Side-chain substitutions in a minibinder against a Photorhabdus cytoplasmic protein

Target sequence: MKNGLRDWQLLEEQPATLGDNLLQGTALLSRYRPKKGQQVYQYQAVFLLDEKKTLIFTLSSQQAFTDAQRQWLDDCLKSFHF

Starting binder sequence: SDFEEIVRYLERRGRGRYPVYILFPDGTILSIYMVLEDVSPEELEEILREQPEEAARLFEEFPEFFQ

The two are predicted to dock like this:
């Protein structure tokens, strides 16, 4: 229990899509502040491929993401195919 | 694409312990990770909360890369 609730904050939760087969998952936008003056933003897309396979894509930045950066990952995931 | 090949690598590697990390000149890091076991929602939350700590370490360890 190193991180208190204030160290990590969920900012957004929305659906995500993997591949042209439209596998549905979840995208999370979060901010983590490990110490004063430092922050990490993350945009994480999580997909349950089956009971024993979970695929996680995480984009991390020291600054808030631009819309273009988030859209880039979303587009990459939508074009994915197995 | 490169991401599809990375995912296939992660599946063939089996129980990998580390993500594949890609560092970009715009100061972002992409990690791709596959968990090859059954996970509870609580375990998934723990995995997701560990990712920002790892990113913070990478940003500190390679500051010239992200300037």
């Amino acid at each position: 229990m190193k991180n208190g609730l204030r160290d990590w904050q969920l900012l957004e939760e929305q659906p995500a899509t993997l591949g042209d087969n439209l596998l549905q998952g979840t995208a999370l936008l979060s901010r983590y502040r490990p110490k004063k003056g430092q922050q990490v933003y993350q945009y994480q897309a999580v997909f349950l491929l089956d009971e024993k396979k979970t695929l996680i894509f995480t984009l991390s930045s020291q600054q808030a993401f631009t819309d273009a950066q988030r859209q880039w990952l979303d587009d990459c995931l939508k074009s994915f195919h197995f | 694409s490169d991401f599809e090949e990375i995912v296939r690598y992660l599946e063939r590697r089996g129980r990998g312990r580390y993500p594949v990390y890609i560092l970009f000149p715009d100061g972002t890091i992409l990690s791709i990770y596959m968990v090859l076991e059954d996970v509870s929602p609580e375990e998934l939350e723990e995995i997701l909360r560990e990712q920002p700590e790892e990113a913070a370490r990478l940003f500190e360890e390679f500051p010239e890369f992200f300037q």

The target was a cytoplasmic protein from Photorhabdus, or possibly one domain of it. The site centred on target residues K52 to S60, which paired through backbone hydrogen bonds with the second strand of the 67-residue binder. On one side, the binder's first helix met a hydrophobic patch around target W72, C76 and F80. On the other, its second helix crossed the target's sheet near Y32, Q42, Q44 and V46.

All structures and changes in binding came from computation, not measurement. Each mutant was made from, and compared with, the best design so far, termed the baseline.

The first mutant combined M34N, at a strand residue that grazed target L49, T54 and L55, with Q51N, at a second-helix residue hydrogen-bonded to target Q42 and T58. Carrying both, the binder was predicted to interact far more weakly than the baseline. No reliable pose emerged, so the loss could not be traced to particular contacts.

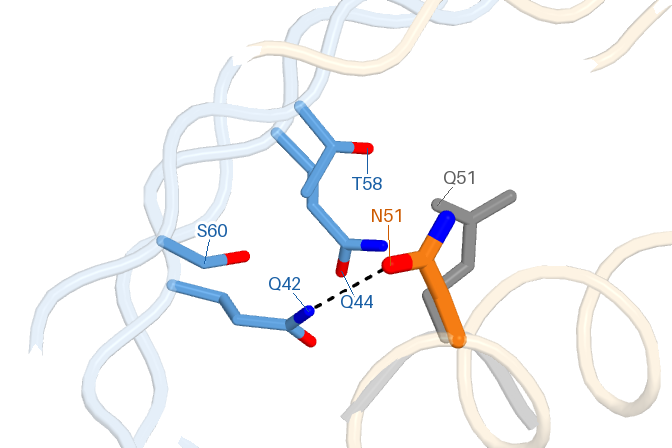
Binder Q51N near target Q42, Q44 and T58, with the old side chain in gray, the new one in orange and target residues in blue. These views use one predicted model apiece and draw its polar contacts as dashes; the text counts only contacts that most of the models share.

L36E altered a strand residue resting against target K53, and A56P a second-helix residue that brushed target P34, Q38 and V40. The binder bearing them was predicted to hold the target less well than the baseline. E36 still met target K53 and P56 lay against target Y32 and P34, but binder Q51 lost its backbone bond to Q42. Proline, which lacks an amide hydrogen, may have distorted the helix.

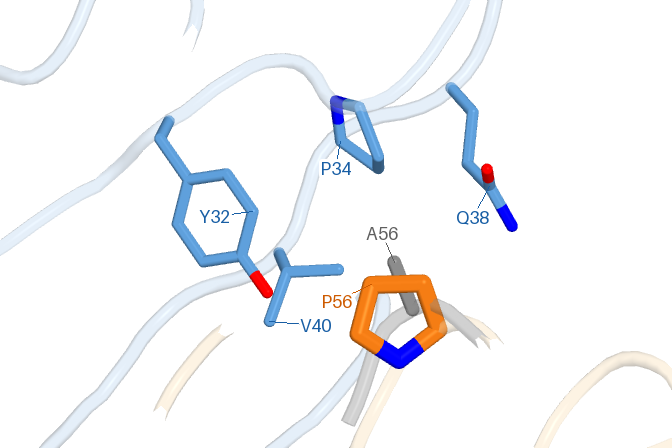
Binder A56P beside target Y32, P34, Q38 and V40.

E37L changed a loop residue whose backbone paired with target K52, while L48S changed a second-helix residue lying against target Q44, V46 and I56. Placed in the baseline, they shifted predicted binding very unfavorably. The complex could not be modelled with confidence, although removing a packed leucine and exposing another on a loop were both plausible costs.

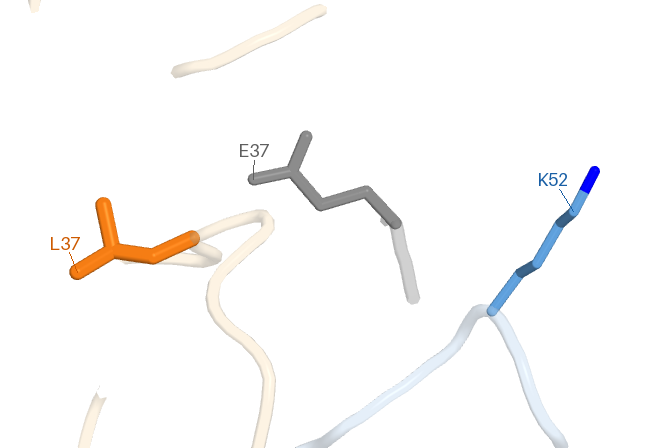
Binder E37L near target K52, with the mutant superimposed on the earlier pose.

Y33E replaced a strand residue backbone-bonded to target I56, and F59A a second-helix ring contacting target V40, S60, S61 and Q62. Predicted affinity was diminished relative to the baseline. E33 kept the backbone bond, whereas A59 only skimmed target Q62, suggesting that lost aromatic packing contributed.

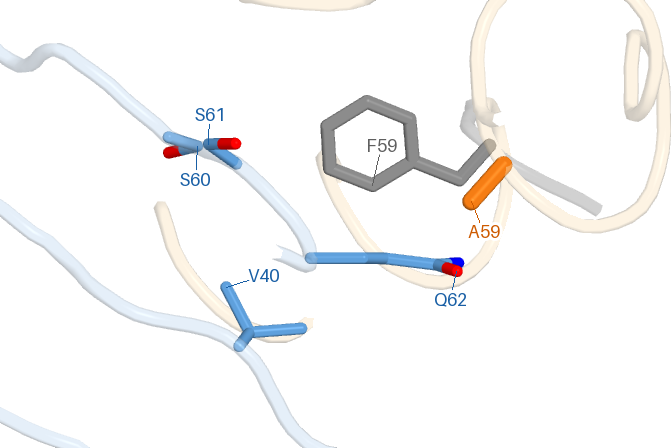
Binder F59A among target V40, S60, S61 and Q62.

F24Q, at a first-strand residue against target W72, was paired with D38P, at a loop residue in marginal contact with target E51 and K52. Engineered into the baseline, the pair tightened predicted binding and was carried forward. Q24 remained against W72, P38 settled onto K52, and binder F3 additionally reached target F57, L73 and L77. Glutamine may have left F3 more room, or proline may have stiffened the loop; their effects were not separated.

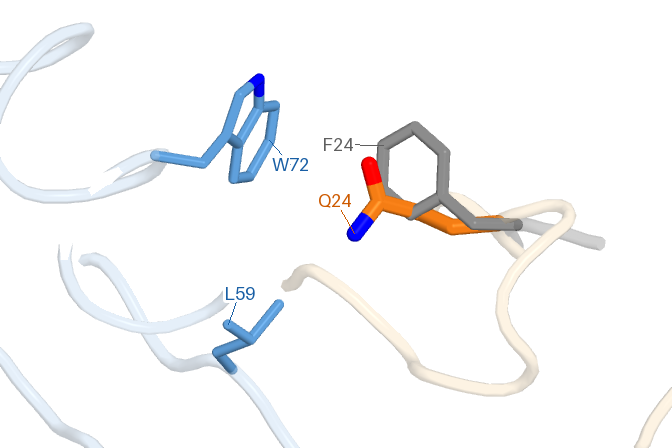
Binder F24Q beside target L59 and W72.

E4D shortened a first-helix residue that contacted target F80 and H81 and hydrogen-bonded to the H81 backbone; L36D replaced the leucine against target K53. With these substitutions, the modelled interaction was weaker than that of the new baseline. Both aspartates kept those contacts, but binder L30 parted from target L59 and binder L48 from target Q44. No local cause was evident.

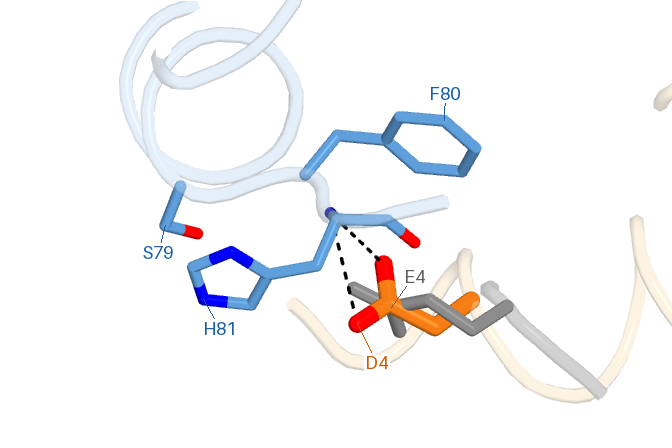
Binder E4D near target S79, F80 and H81.

E11V replaced the first-helix glutamate salt-bridged to target K53, and L44F enlarged a second-helix residue touching target V46. This mutant was predicted to adhere far less well than the baseline. V11 met target F82 and F44 added target I56, but the salt bridge was gone and binder V7 left target L55. The new hydrophobic contacts apparently could not compensate.

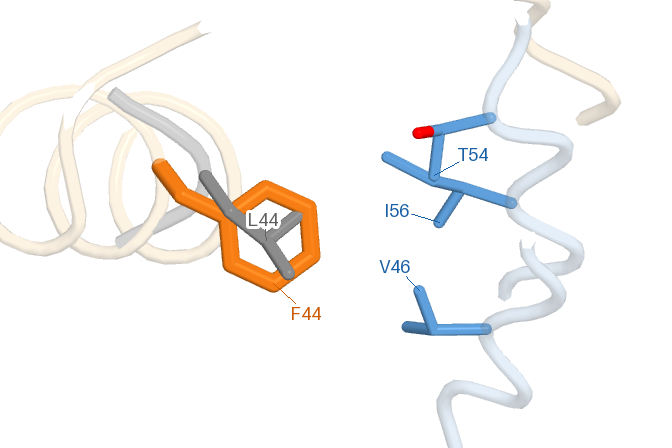
Binder L44F beside target V46, T54 and I56.

E37D, at the loop position paired with target K52, was combined with Q51N, where glutamine now hydrogen-bonded to target Q42, Q44 and T58. Introduced into the baseline, they moved computed binding unfavorably. D37 kept its backbone bond, while N51 bonded to Q42 and merely rested against T58. Asparagine was probably too short to span the same polar network.

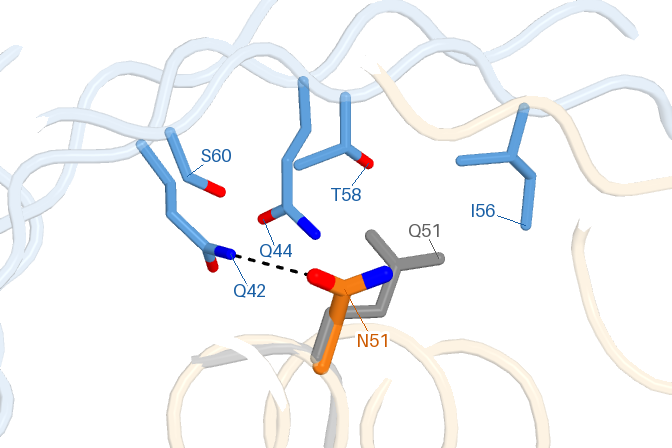
Binder Q51N among target Q42, Q44, I56 and T58.

E4Q neutralized the glutamate beside target F80 and H81, and T28S removed a methyl group from a strand residue against target L59. Expected affinity fell below that of the baseline. Q4 retained its contacts, but S28 met target S61 instead of L59, and binder F3 withdrew from target F57, L73 and L77. Looser hydrophobic packing was a possible cause.

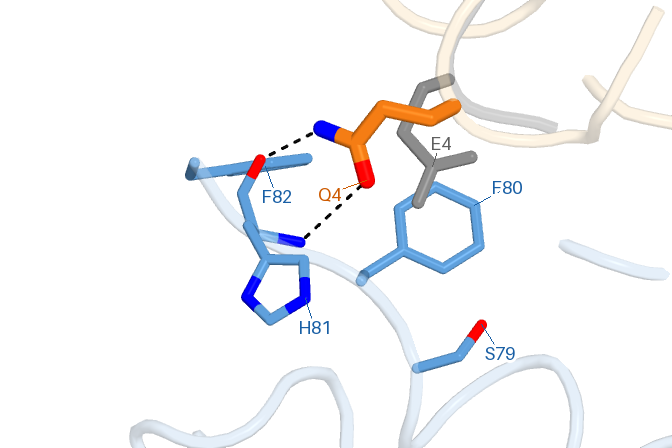
Binder E4Q near target S79, F80, H81 and F82.

L44F, at the contact with target V46, was next joined by Q51S, at the glutamine bonded to target Q42, Q44 and T58. Built into the baseline, these substitutions loosened predicted binding. F44 stayed on V46, S51 bonded only to Q42, and binder L48 lost its hold on Q44 and V46. Serine probably lacked the reach, and the phenylalanine may have crowded L48.

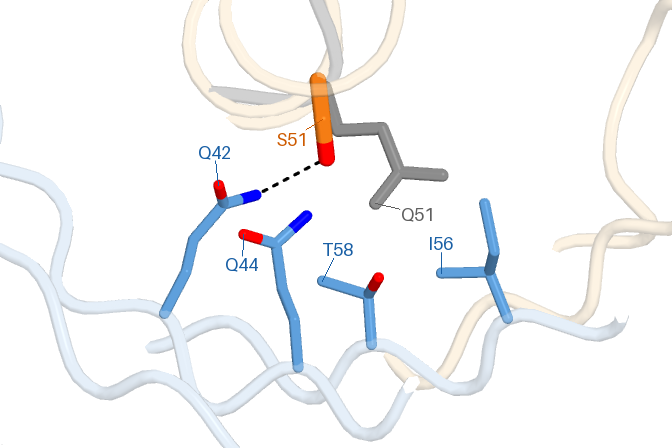
Binder Q51S among target Q42, Q44, I56 and T58.

L36K replaced the leucine against target K53, and E53T a second-helix glutamate against target Y32. Carrying both, the binder formed a predicted interaction that roughly matched the baseline, which was kept. K36 only brushed target K52 and T53 scarcely reached Y32, while binder E11 and M34 gained packing against target K53. The original contacts therefore seemed dispensable or replaceable by neighbours.

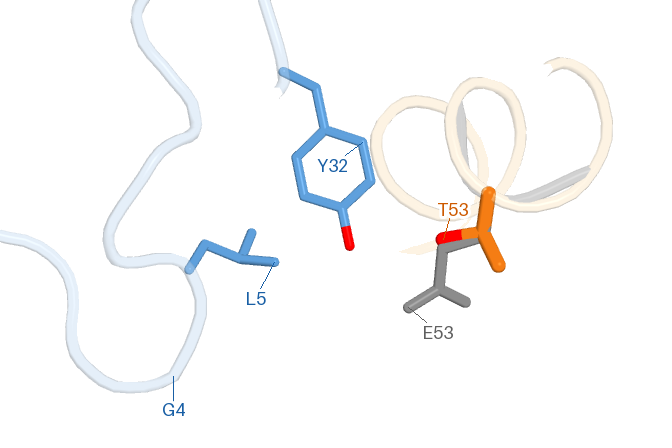
Binder E53T near target G4, L5 and Y32.

L30K and Y33H both fell in the pairing strand, where L30 touched target L59 and Y33 met target I56 through packing and a backbone bond. The binder bearing them was predicted to stick far less well than the baseline. K30 lay against target L59 and W72, and H33 lost the backbone bond. A charge in hydrophobic surroundings and disrupted strand pairing could each have contributed.

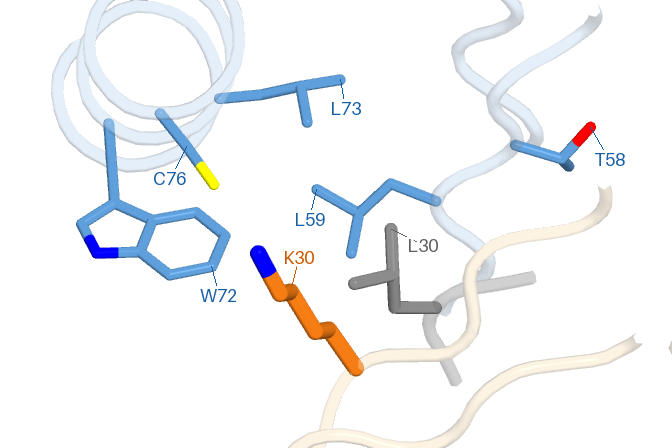
Binder L30K near target L59, W72, L73 and C76.

Y33F removed the hydroxyl from the ring on target I56, and M34K replaced a methionine now lying against target L55. Placed in the baseline, they shifted modelled binding sharply for the worse. F33 preserved the tyrosine's contacts, and K34 still touched L55 but brought its positive charge close to target K53. Repulsion was thus the likelier explanation.

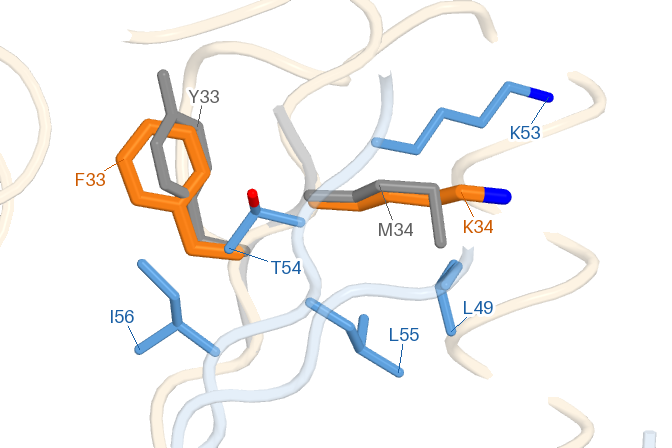
Binder Y33F and M34K beside target K53, L55 and I56.

F3G removed a first-helix ring nestled among target F57, W72, L73, C76, L77 and F80, while L30Q replaced the leucine on target L59. Predicted affinity was greatly diminished versus the baseline. G3 hardly reached the target, Q30 moved to W72, and binder E4 lost its contacts with target F80 and H81. The helix had probably lost its hydrophobic anchor.

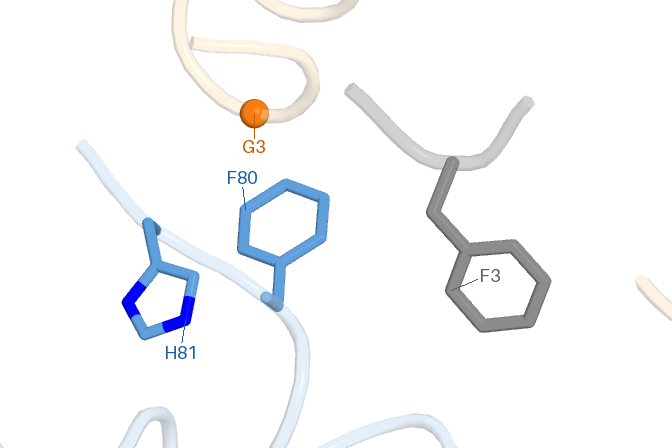
Binder F3G near target F80 and H81, with the earlier binder superimposed on the new pose.

V35I enlarged a strand residue backbone-bonded to target T54, and R49A truncated a second-helix arginine lying against target W8. Engineered into the baseline, they strengthened predicted binding, and both were carried forward. I35 kept the bond and added packing against T54, whereas A49 only grazed target L5. The extra methyl group and alanine's helical preference may have helped, although binder L30 and L48 lost packing against target L59 and Q44, respectively.

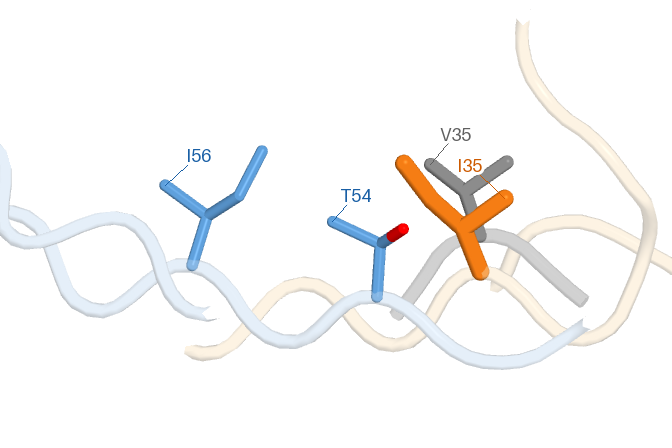
Binder V35I beside target T54 and I56.

E11H changed the salt-bridge partner of target K53, and E37V the loop residue paired with target K52. With both, the computed interaction was far weaker than that of the new baseline. H11 touched and hydrogen-bonded to K53, and V37 kept its backbone bond. Removing negative charge near these lysines probably cost more than a neutral hydrogen bond could repay.

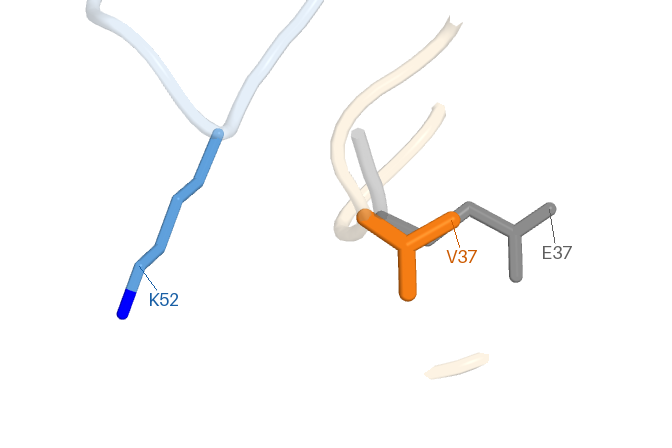
Binder E37V beside target K52.

T28W enlarged the strand residue on target L59, and V39E changed a loop residue that skimmed target T54. This mutant was expected to grip the target far less well than the baseline. W28 spread over target L59, S61 and W72, but binder D26 lost its hydrogen bond to target Q69, and E39 found no stable partner. The bulky indole may have displaced the adjoining loop.

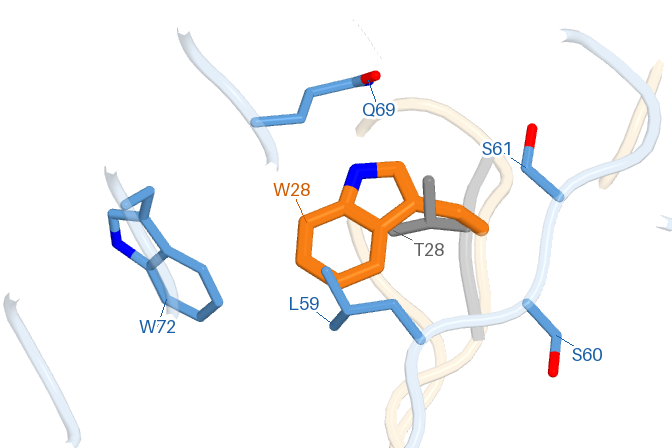
Binder T28W among target L59, S61, Q69 and W72.

Q24I and L36V put branched side chains at the positions touching target W72 and K53, respectively. Introduced into the baseline, they shifted predicted binding unfavorably. I24 stayed on W72, V36 only brushed target K52, and binder F3 lost target F57 and L73. Phenylalanine at position 24 had likewise accompanied a less engaged F3, suggesting that glutamine let this ring seat better.

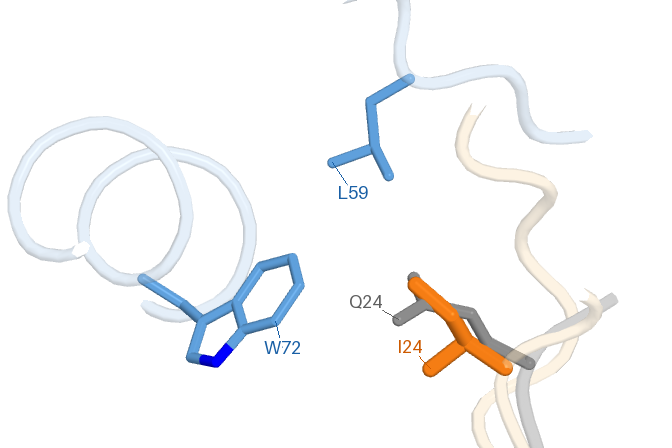
Binder Q24I beside target L59 and W72.

Y33D replaced the ring against target I56, and L44V shortened the leucine against target V46. Computed affinity declined from the baseline. D33 kept the backbone bond but not the packing, and V44 left V46, only skimming target T54. Reduced cover of this hydrophobic part of the sheet was a likely cause.

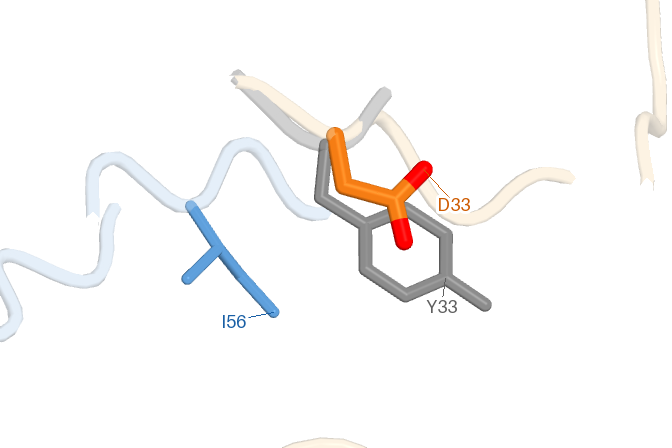
Binder Y33D beside target I56.

The best design overall carried F24Q, V35I, D38P and R49A. It was predicted to bind far better than the starting design, and its interface was modelled with confidence.

Final binder sequence: SDFEEIVRYLERRGRGRYPVYILQPDGTILSIYMILEPVSPEELEEILAEQPEEAARLFEEFPEFFQ

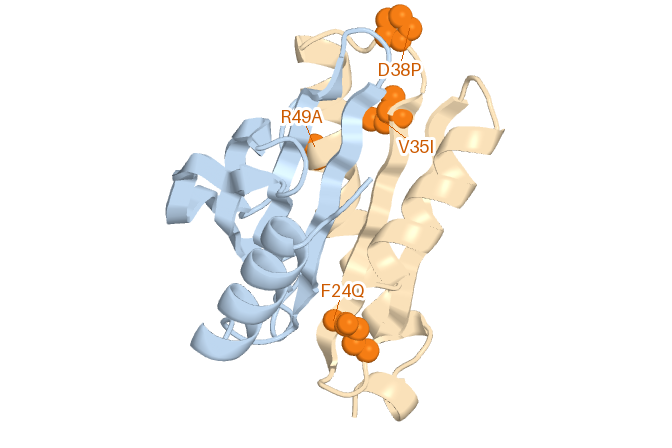
The final complex, with the target in pale blue, the binder in pale orange and the side chains of F24Q, V35I, D38P and R49A as orange spheres.

Because substitutions came in pairs, preferences at single positions remained inferences. The predictions favored backbone pairing of binder I29 to E37 along target K52 to S60, supported by uncharged, largely hydrophobic side chains at binder L30, I32, Y33, M34 and I35. On one flank, they favored an aromatic anchor at binder position 3 in the patch around target W72 and F80, with glutamine at 24 and threonine at 28. Near target K52 and K53, they favored glutamates at binder positions 11 and 37 and proline at 38. On the other flank, they favored binder leucines at 44 and 48 over target V46, an aromatic ring at 59, and a glutamine at 51 long enough to reach target Q44 and T58.

Binder positions 49 and 53 tolerated smaller side chains, and 36 tolerated lysine. The predictions disfavored lysine at binder positions 30 and 34, acidic residues at 33 and 36, added bulk at 28 and 44, proline at 56, and any shortening of the side chains at 3, 48, 51 and 59.